Side-chain changes in a minibinder against EAF3

A tryptophan in a loop, with a second one just along the chain, marked this site on chromatin modification-related protein EAF3 from Eurotiomycetidae. Beside the pair lay a strand bearing isoleucine and tyrosine, and a helix displaying methionine and arginines. All structures and binding outcomes described here were computed rather than measured.

The target, possibly a single domain of the protein: MPPQKQMYQKDEVVLCFHHDILYDAKILDSRLESPEDKNSLYEYRVHYKGWKHTWDDWVSQDRLRKYTEENKELASTLRRQAEAAMRSRTKSGKKKQLI

The starting binder, a helical design of 86 residues: SREYFRRFAREARGDRELARSFVRVLLEHFDVEEHEEAGHPLGRLIRELIRLAEEDVEAFAEKAEDLEYFLSDDQLRSLAEEAENQ

Structure prediction before any mutation:
């Protein structure tokens, strides 16, 4: 019988959540989350682009996103939100006090 | 808890060699150029930390806390401990 369907293939470029930011990553390997349960989902070994390989990680499927334009836009949005949060401590003012 | 890393950052405020050690550790763990090519703000943050470690260690300490947006408490603790063991 065919193996469980993998959503992601070895060497596929994907997006992977680390913390709350979606990073470019590459699929290195896959395995069943529970080897004794052939109905369990796959988990994947990922390499984050720009991170040394000591940071490679086994991640559950729900941390991964396909490398689509929509998901790349989400990644960009999350990056911009992080940058805004880093700057917000210096801008505590009320920009529209006349409301 | 973030208390360990924040204490480390406060110590670096008056200790340029500790700030330099931390930058060296970051460069051993992250490829800044590759991050910048991918549009990840972590690359830009590390490059700013490199500059601040030489030019303004007080600003370095403040800016280093922004790493908390990208790395877990355990990851930050590990990097800080590595820098202290230089």
């Amino acid at each position: 019988m065919p193996p469980q369907k993998q959503m992601y293939q070895k060497d596929e470029v994907v997006l992977c959540f680390h913390h709350d930011i979606l990073y470019d990553a590459k699929i290195l390997d896959s395995r069943l989350e529970s080897p004794e349960d052939k109905n369990s989902l796959y988990e994947y070994r990922v390499h984050y682009k720009g991170w040394k390989h000591t940071w490679d990680d086994w991640v559950s499927q729900d941390r991964l996103r396909k490398y689509t334009e929509e998901n790349k836009e989400l990644a960009s949005t999350l990056r911009r939100q992080a940058e805004a949060a880093m700057r917000s401590r210096t801008k505590s003012g009320k920009k529209k006090q006349l409301i | 808890s973030r208390e360990y890393f924040r204490r480390f950052a406060r110590e670096a405020r008056g200790d340029r060699e500790l700030a330099r050690s931390f930058v060296r550790v970051l460069l051993e763990h992250f490829d800044v150029e590759e991050h910048e090519e991918a549009g990840h703000p972590l690359g830009r943050l590390i490059r700013e930390l490199i500059r601040l470690a030489e030019e303004d260690v007080e600003a370095f300490a403040e800016k280093a806390e922004d790493l908390e947006y990208f790395l877990s408490d355990d990851q930050l603790r590990s990097l800080a401990e590595e820098a202290e063991n230089q």

Each variant carried one binder mutation and was compared with the current lead, initially the starting design.

The p.Pro41Asp variant was predicted to bind worse, and it was not kept. In the binder's fourth helix, Pro41 had rested against target Arg79 and Glu83. Aspartate might have paired with the arginine, but it might also have repelled the glutamate, and it lacked proline's nonpolar ring. The complex could not be modelled reliably, so the cause remained uncertain.

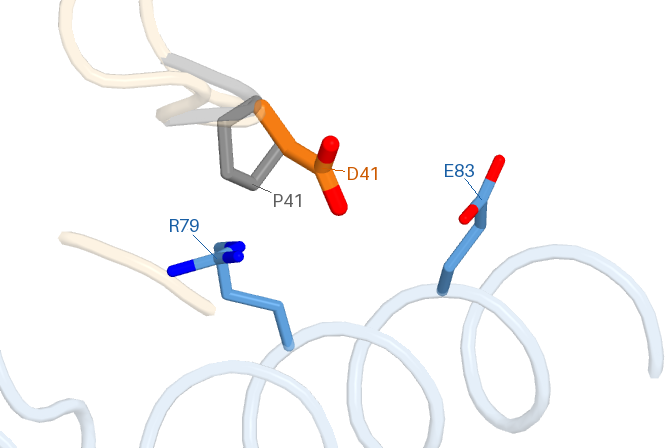
Close-up of p.Pro41Asp with target Arg79 and Glu83, showing the old side chain in gray, the new one in orange and target residues in blue. These views use one predicted model apiece and draw its polar contacts as dashes; the discussion ignores those that don't recur across predictions.

With p.Phe30Tyr, predicted binding was worse, and the starting design stayed. Phe30, in a binder loop, had packed against both target tryptophans, Trp51 and Trp55. Tyrosine added only a hydroxyl, which may have been hard to accommodate against those rings, although no dependable structure emerged to confirm this.

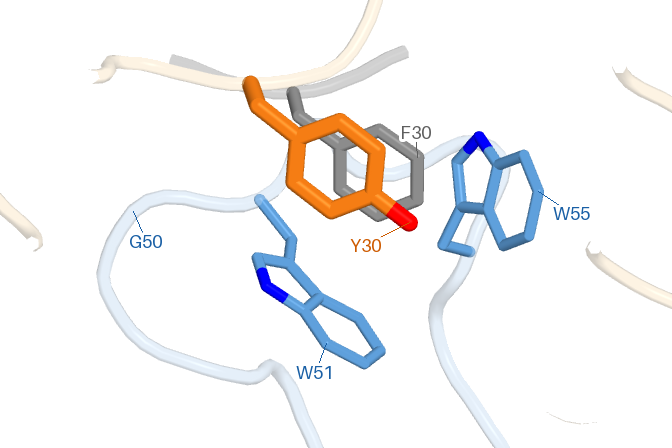
Close-up of p.Phe30Tyr with target Gly50, Trp51 and Trp55.

The p.His35Leu variant was predicted to bind better and became the current lead. From the binder's third helix, His35 had touched target Gly50 and Trp51, hydrogen bonding to the backbone of the former and to the latter. Leucine kept only the packing on Gly50. Nearby, binder Leu42 came to rest on Trp51, and Ala38 replaced Glu34 against target Lys49. The histidine's hydrogen bonds were evidently dispensable, perhaps because a nonpolar side chain let its neighbors settle more snugly around the loop.

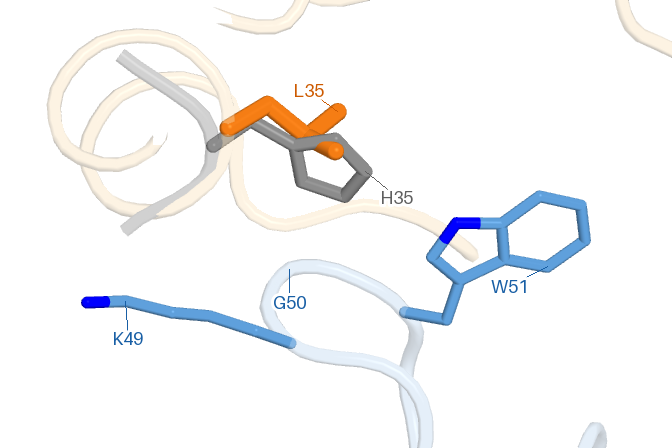
Close-up of p.His35Leu with target Lys49, Gly50 and Trp51.

For p.Phe30Arg, the prediction was far worse binding, and the mutation was dropped. In the current lead, binder Phe30 lay against target Trp51, whereas the arginine variant had no trustworthy placement on the target. A flexible, charged side chain was probably a poor substitute for a flat hydrophobic ring there.

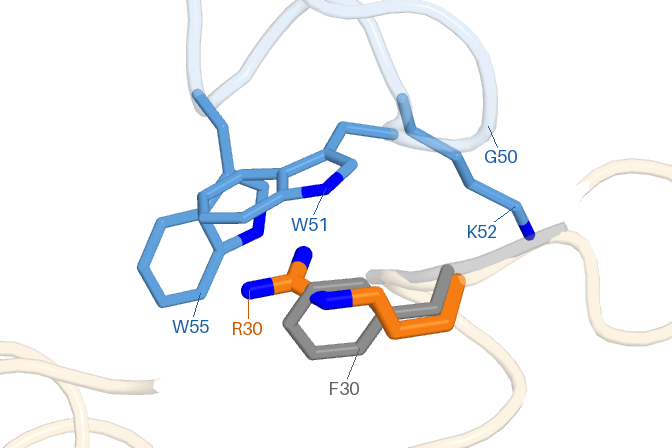
Close-up of p.Phe30Arg with target Gly50, Trp51, Lys52 and Trp55.

The mutation p.Asp66Glu made predicted binding worse and was set aside. Asp66, in the binder's fifth helix, had packed against target Met86 and formed a salt bridge with Arg89. Glutamate still touched Met86 but lost the bridge, and a backbone hydrogen bond between binder Glu62 and Arg89 disappeared too. The charge was unchanged, so the extra methylene probably put the acid out of position.

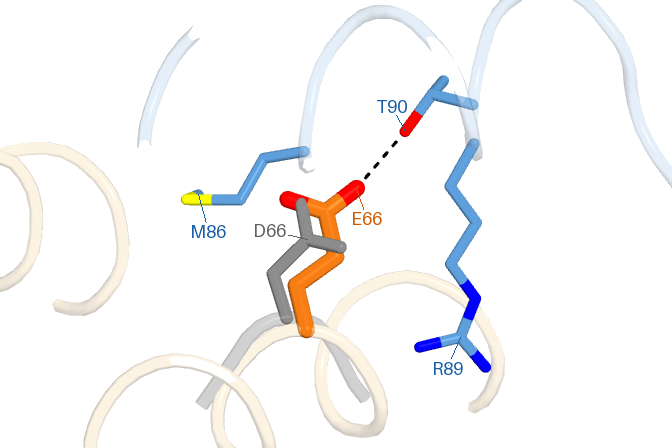
Close-up of p.Asp66Glu with target Met86, Arg89 and Thr90.

At the same position, p.Asp66Asn was predicted to bind about as well as the current lead, which kept its aspartate. Asparagine preserved the contact with target Met86 and offered Arg89 a hydrogen bond in place of the salt bridge. The backbone hydrogen bond to Arg89 shifted from binder Glu62 to Glu65. Staying in touch with the arginine seemed to matter more than carrying a negative charge.

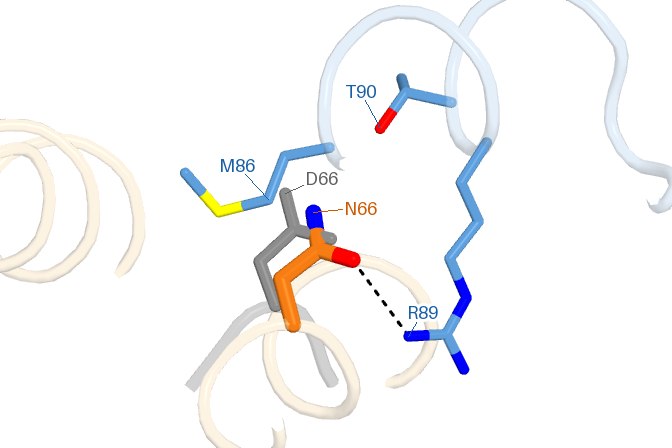
Close-up of p.Asp66Asn with target Met86, Arg89 and Thr90.

The p.Ala38Pro variant was predicted to bind worse and went no further. Ala38, in the binder's third helix, had packed on target Lys49 and made a backbone hydrogen bond to Arg79. Proline held no lasting contact with the target, and binder His40 also lost its packing on Arg79, although His29 and Phe30 gained contacts with target Trp55. Proline restricts the backbone and lacks an amide hydrogen, so it may have distorted this stretch of helix.

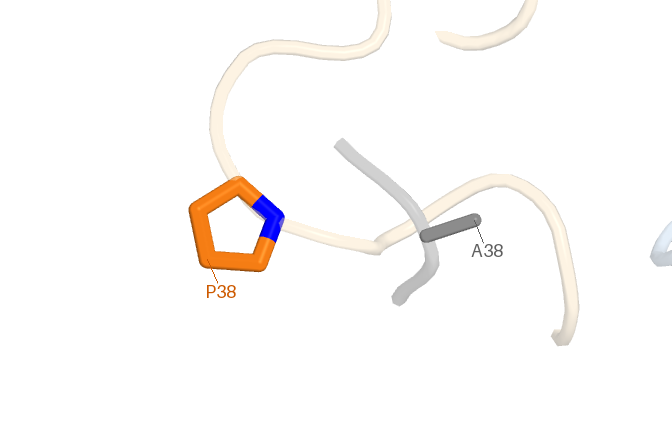
Close-up of p.Ala38Pro, with the old binder laid onto the new pose and no target residue near enough to draw.

Predicted binding was better with p.Tyr69Ile, which joined Leu35 in the current lead. Tyr69, in the binder's fifth helix, had packed on target Ala85 and Met86 and hydrogen bonded to the Ala85 backbone. Isoleucine gave up that bond but kept the packing and extended it to Ala82 and Arg89. Elsewhere, binder His29 and Phe30 engaged target Trp55, and Arg44 moved away from the like charge of target Arg87. A compact aliphatic group probably suited this alanine and methionine surface better than a bulky phenol.

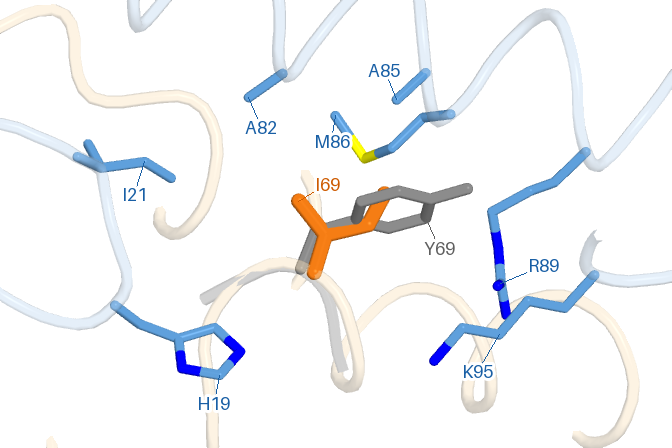
Close-up of p.Tyr69Ile with target residues including Ala82, Ala85, Met86 and Arg89.

The p.His40Glu variant was predicted to bind better, and the mutation was carried forward with the other two. From a binder loop, His40 had packed on target Ile21 and Tyr23 and hydrogen bonded to the tyrosine. Glutamate stayed against Tyr23, lay along Arg79 and formed a salt bridge with it. That charge pairing plausibly outweighed the lost histidine contacts and the loss of binder Ala38's backbone hydrogen bond to Arg79.

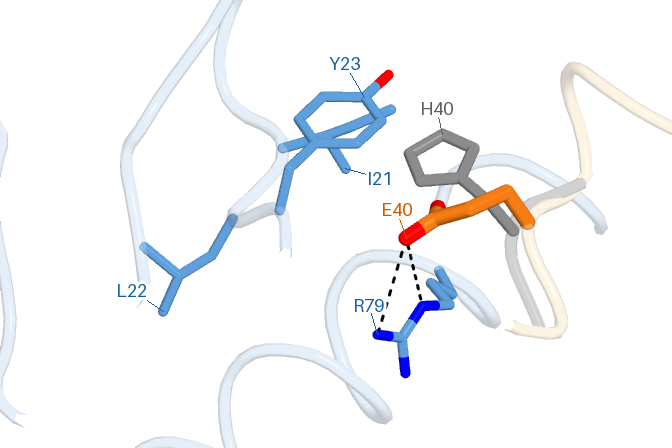
Close-up of p.His40Glu with target Ile21, Leu22, Tyr23 and Arg79.

Predicted binding was essentially unchanged by p.Glu28Asn, which was not adopted. This position in the binder's second helix only grazed target Lys52, whichever residue it held. The glutamate had formed no salt bridge, so there was apparently little to lose by removing its charge.

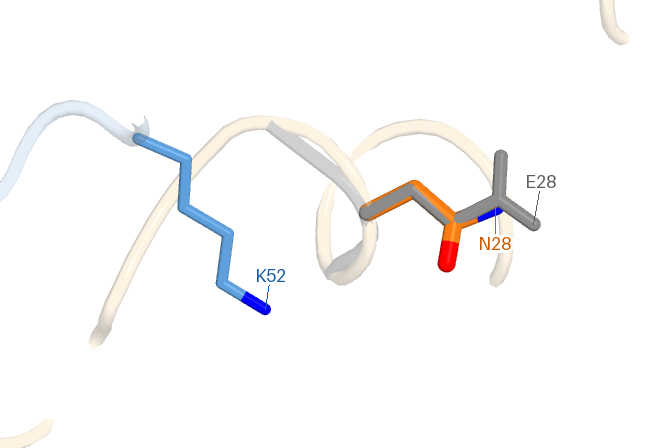
Close-up of p.Glu28Asn with target Lys52.

The p.Ile69Val variant was predicted to bind much like the current lead, so isoleucine stayed. The shorter valine still covered target Ala82, Ala85 and Met86 but no longer reached Arg89. That outer contact therefore seemed to contribute little.

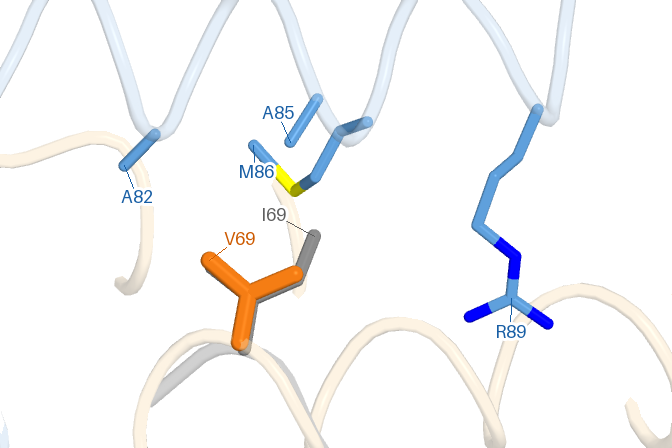
Close-up of p.Ile69Val with target Ala82, Ala85, Met86 and Arg89.

With p.Leu42Ile, predicted binding again held level, and leucine was retained. Both isomers packed on target Trp51 from the binder's fourth helix, suggesting that the ring accepted either branching pattern. New contacts farther away, binder Glu65 with target Lys95 and the binder Leu71 backbone with target His19, brought no evident benefit.

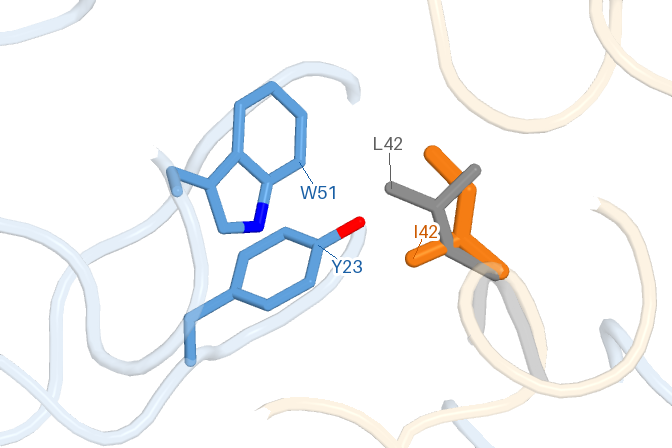
Close-up of p.Leu42Ile with target Tyr23 and Trp51.

The mutation p.Asp66Leu made no real difference to predicted binding and was not taken up. Leucine lost the salt bridge but packed against both target Met86 and Arg89, presumably using the hydrocarbon stem of the arginine. This fitted the earlier variants: aspartate, asparagine and leucine each engaged Arg89 in a different way, while glutamate had failed to engage it.

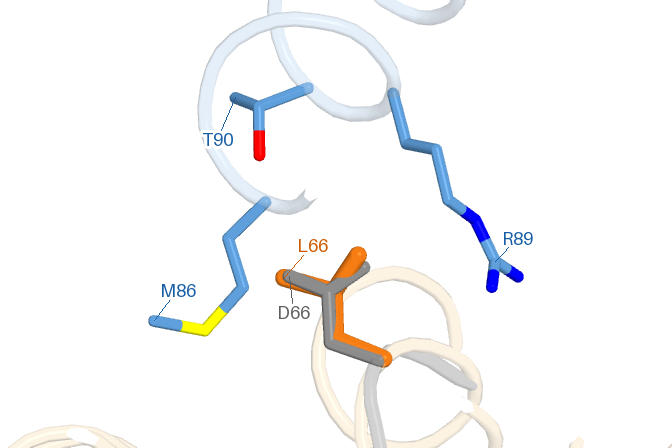
Close-up of p.Asp66Leu with target Met86, Arg89 and Thr90.

The p.Phe70Trp variant was predicted to bind far worse and was discarded. Phe70, in the binder's fifth helix, had sat among target Ile21, Ala82 and Met86, spanning the strand and the helix. Tryptophan kept Ile21 but exchanged the other two for Arg79 and Glu83, and made a backbone hydrogen bond with Tyr23. Binder Glu40 lost its packing on Arg79 and Asp66 its packing on Met86, despite gains elsewhere such as a salt bridge from binder Glu37 to target Lys49. The larger ring apparently did not fit the hydrophobic patch and disturbed its neighbors.

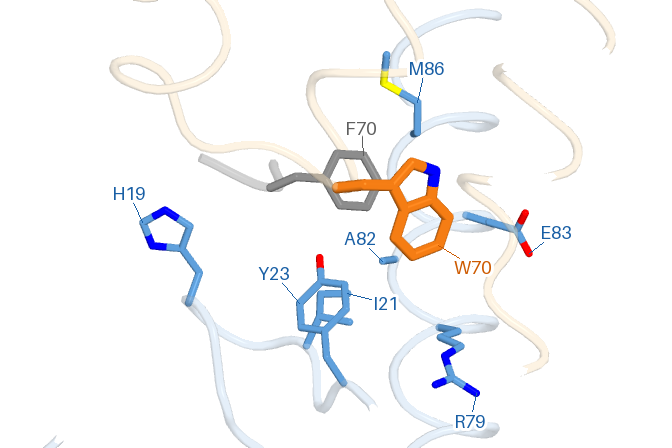
Close-up of p.Phe70Trp with target residues including Ile21, Arg79, Ala82, Glu83 and Met86.

For p.Ile69Leu, the prediction was comparable binding, and the current lead stood. Leucine touched only target Ala85 and Met86, the same residues that tyrosine had packed on. Isoleucine's earlier advantage thus probably owed more to its modest size and aliphatic character than to its reach toward Ala82 and Arg89.

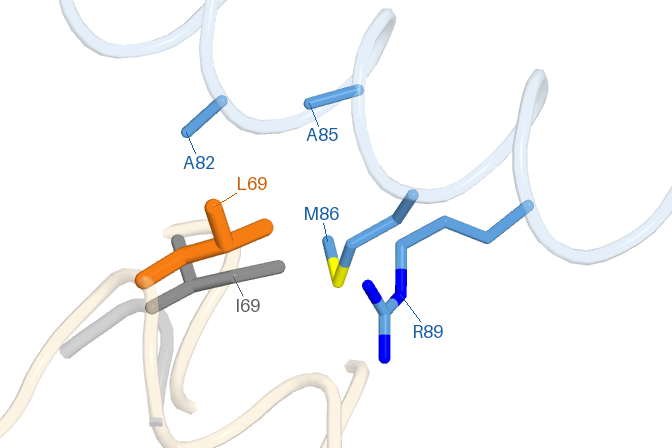
Close-up of p.Ile69Leu with target Ala82, Ala85, Met86 and Arg89.

The p.Phe30Lys variant was predicted to bind far worse and was rejected. Binder Phe30 had packed on both target tryptophans, but lysine touched only Trp51. Backbone hydrogen bonds from binder Leu27 to target Lys52 and from His29 to Trp55 were lost, and His29 traded its hydrogen bond to target Thr54 for one to Trp55. Together with tyrosine and arginine, this suggested that the position needed a wholly nonpolar side chain, which also helped to seat the adjoining backbone.

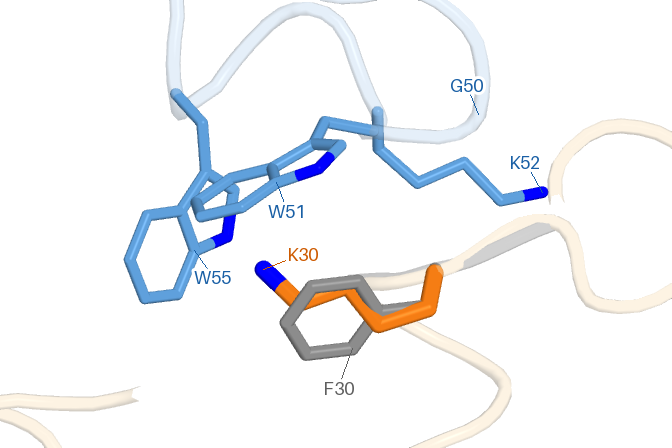
Close-up of p.Phe30Lys with target Gly50, Trp51, Lys52 and Trp55.

The best design combined p.His35Leu, p.His40Glu and p.Tyr69Ile. It was predicted to bind far better than the starting binder, and its interface was modelled with confidence.

Its sequence: SREYFRRFAREARGDRELARSFVRVLLEHFDVEELEEAGEPLGRLIRELIRLAEEDVEAFAEKAEDLEIFLSDDQLRSLAEEAENQ

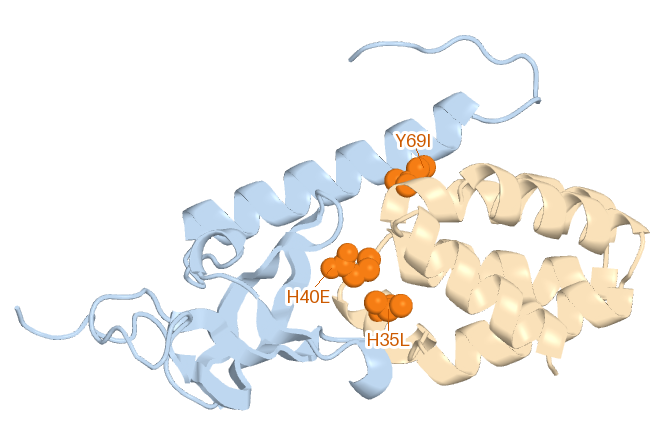
The whole final complex, with the target in pale blue, the binder in pale orange and side chains that differ from the start as orange spheres.

Overall, the predictions favored phenylalanine at two binder positions: 30, against target Trp51 and Trp55, and 70, among target Ile21, Ala82 and Met86. Around the target's tryptophan loop they favored leucine at binder position 35 and accepted leucine or isoleucine at 42, while binder His29 and Asp31 held backbone hydrogen bonds to target Lys52 and Gly50. Along the target helix they favored glutamate at binder position 40 to pair with Arg79, a compact aliphatic residue at 69 against Ala85 and Met86, and a side chain at 66 that met Arg89, whether charged, polar or nonpolar. Binder position 28 appeared to matter little. The changes to avoid, by the same predictions, were a hydroxyl or positive charge at 30, a larger ring at 70, proline at 38, aspartate in place of Pro41, and glutamate at 66.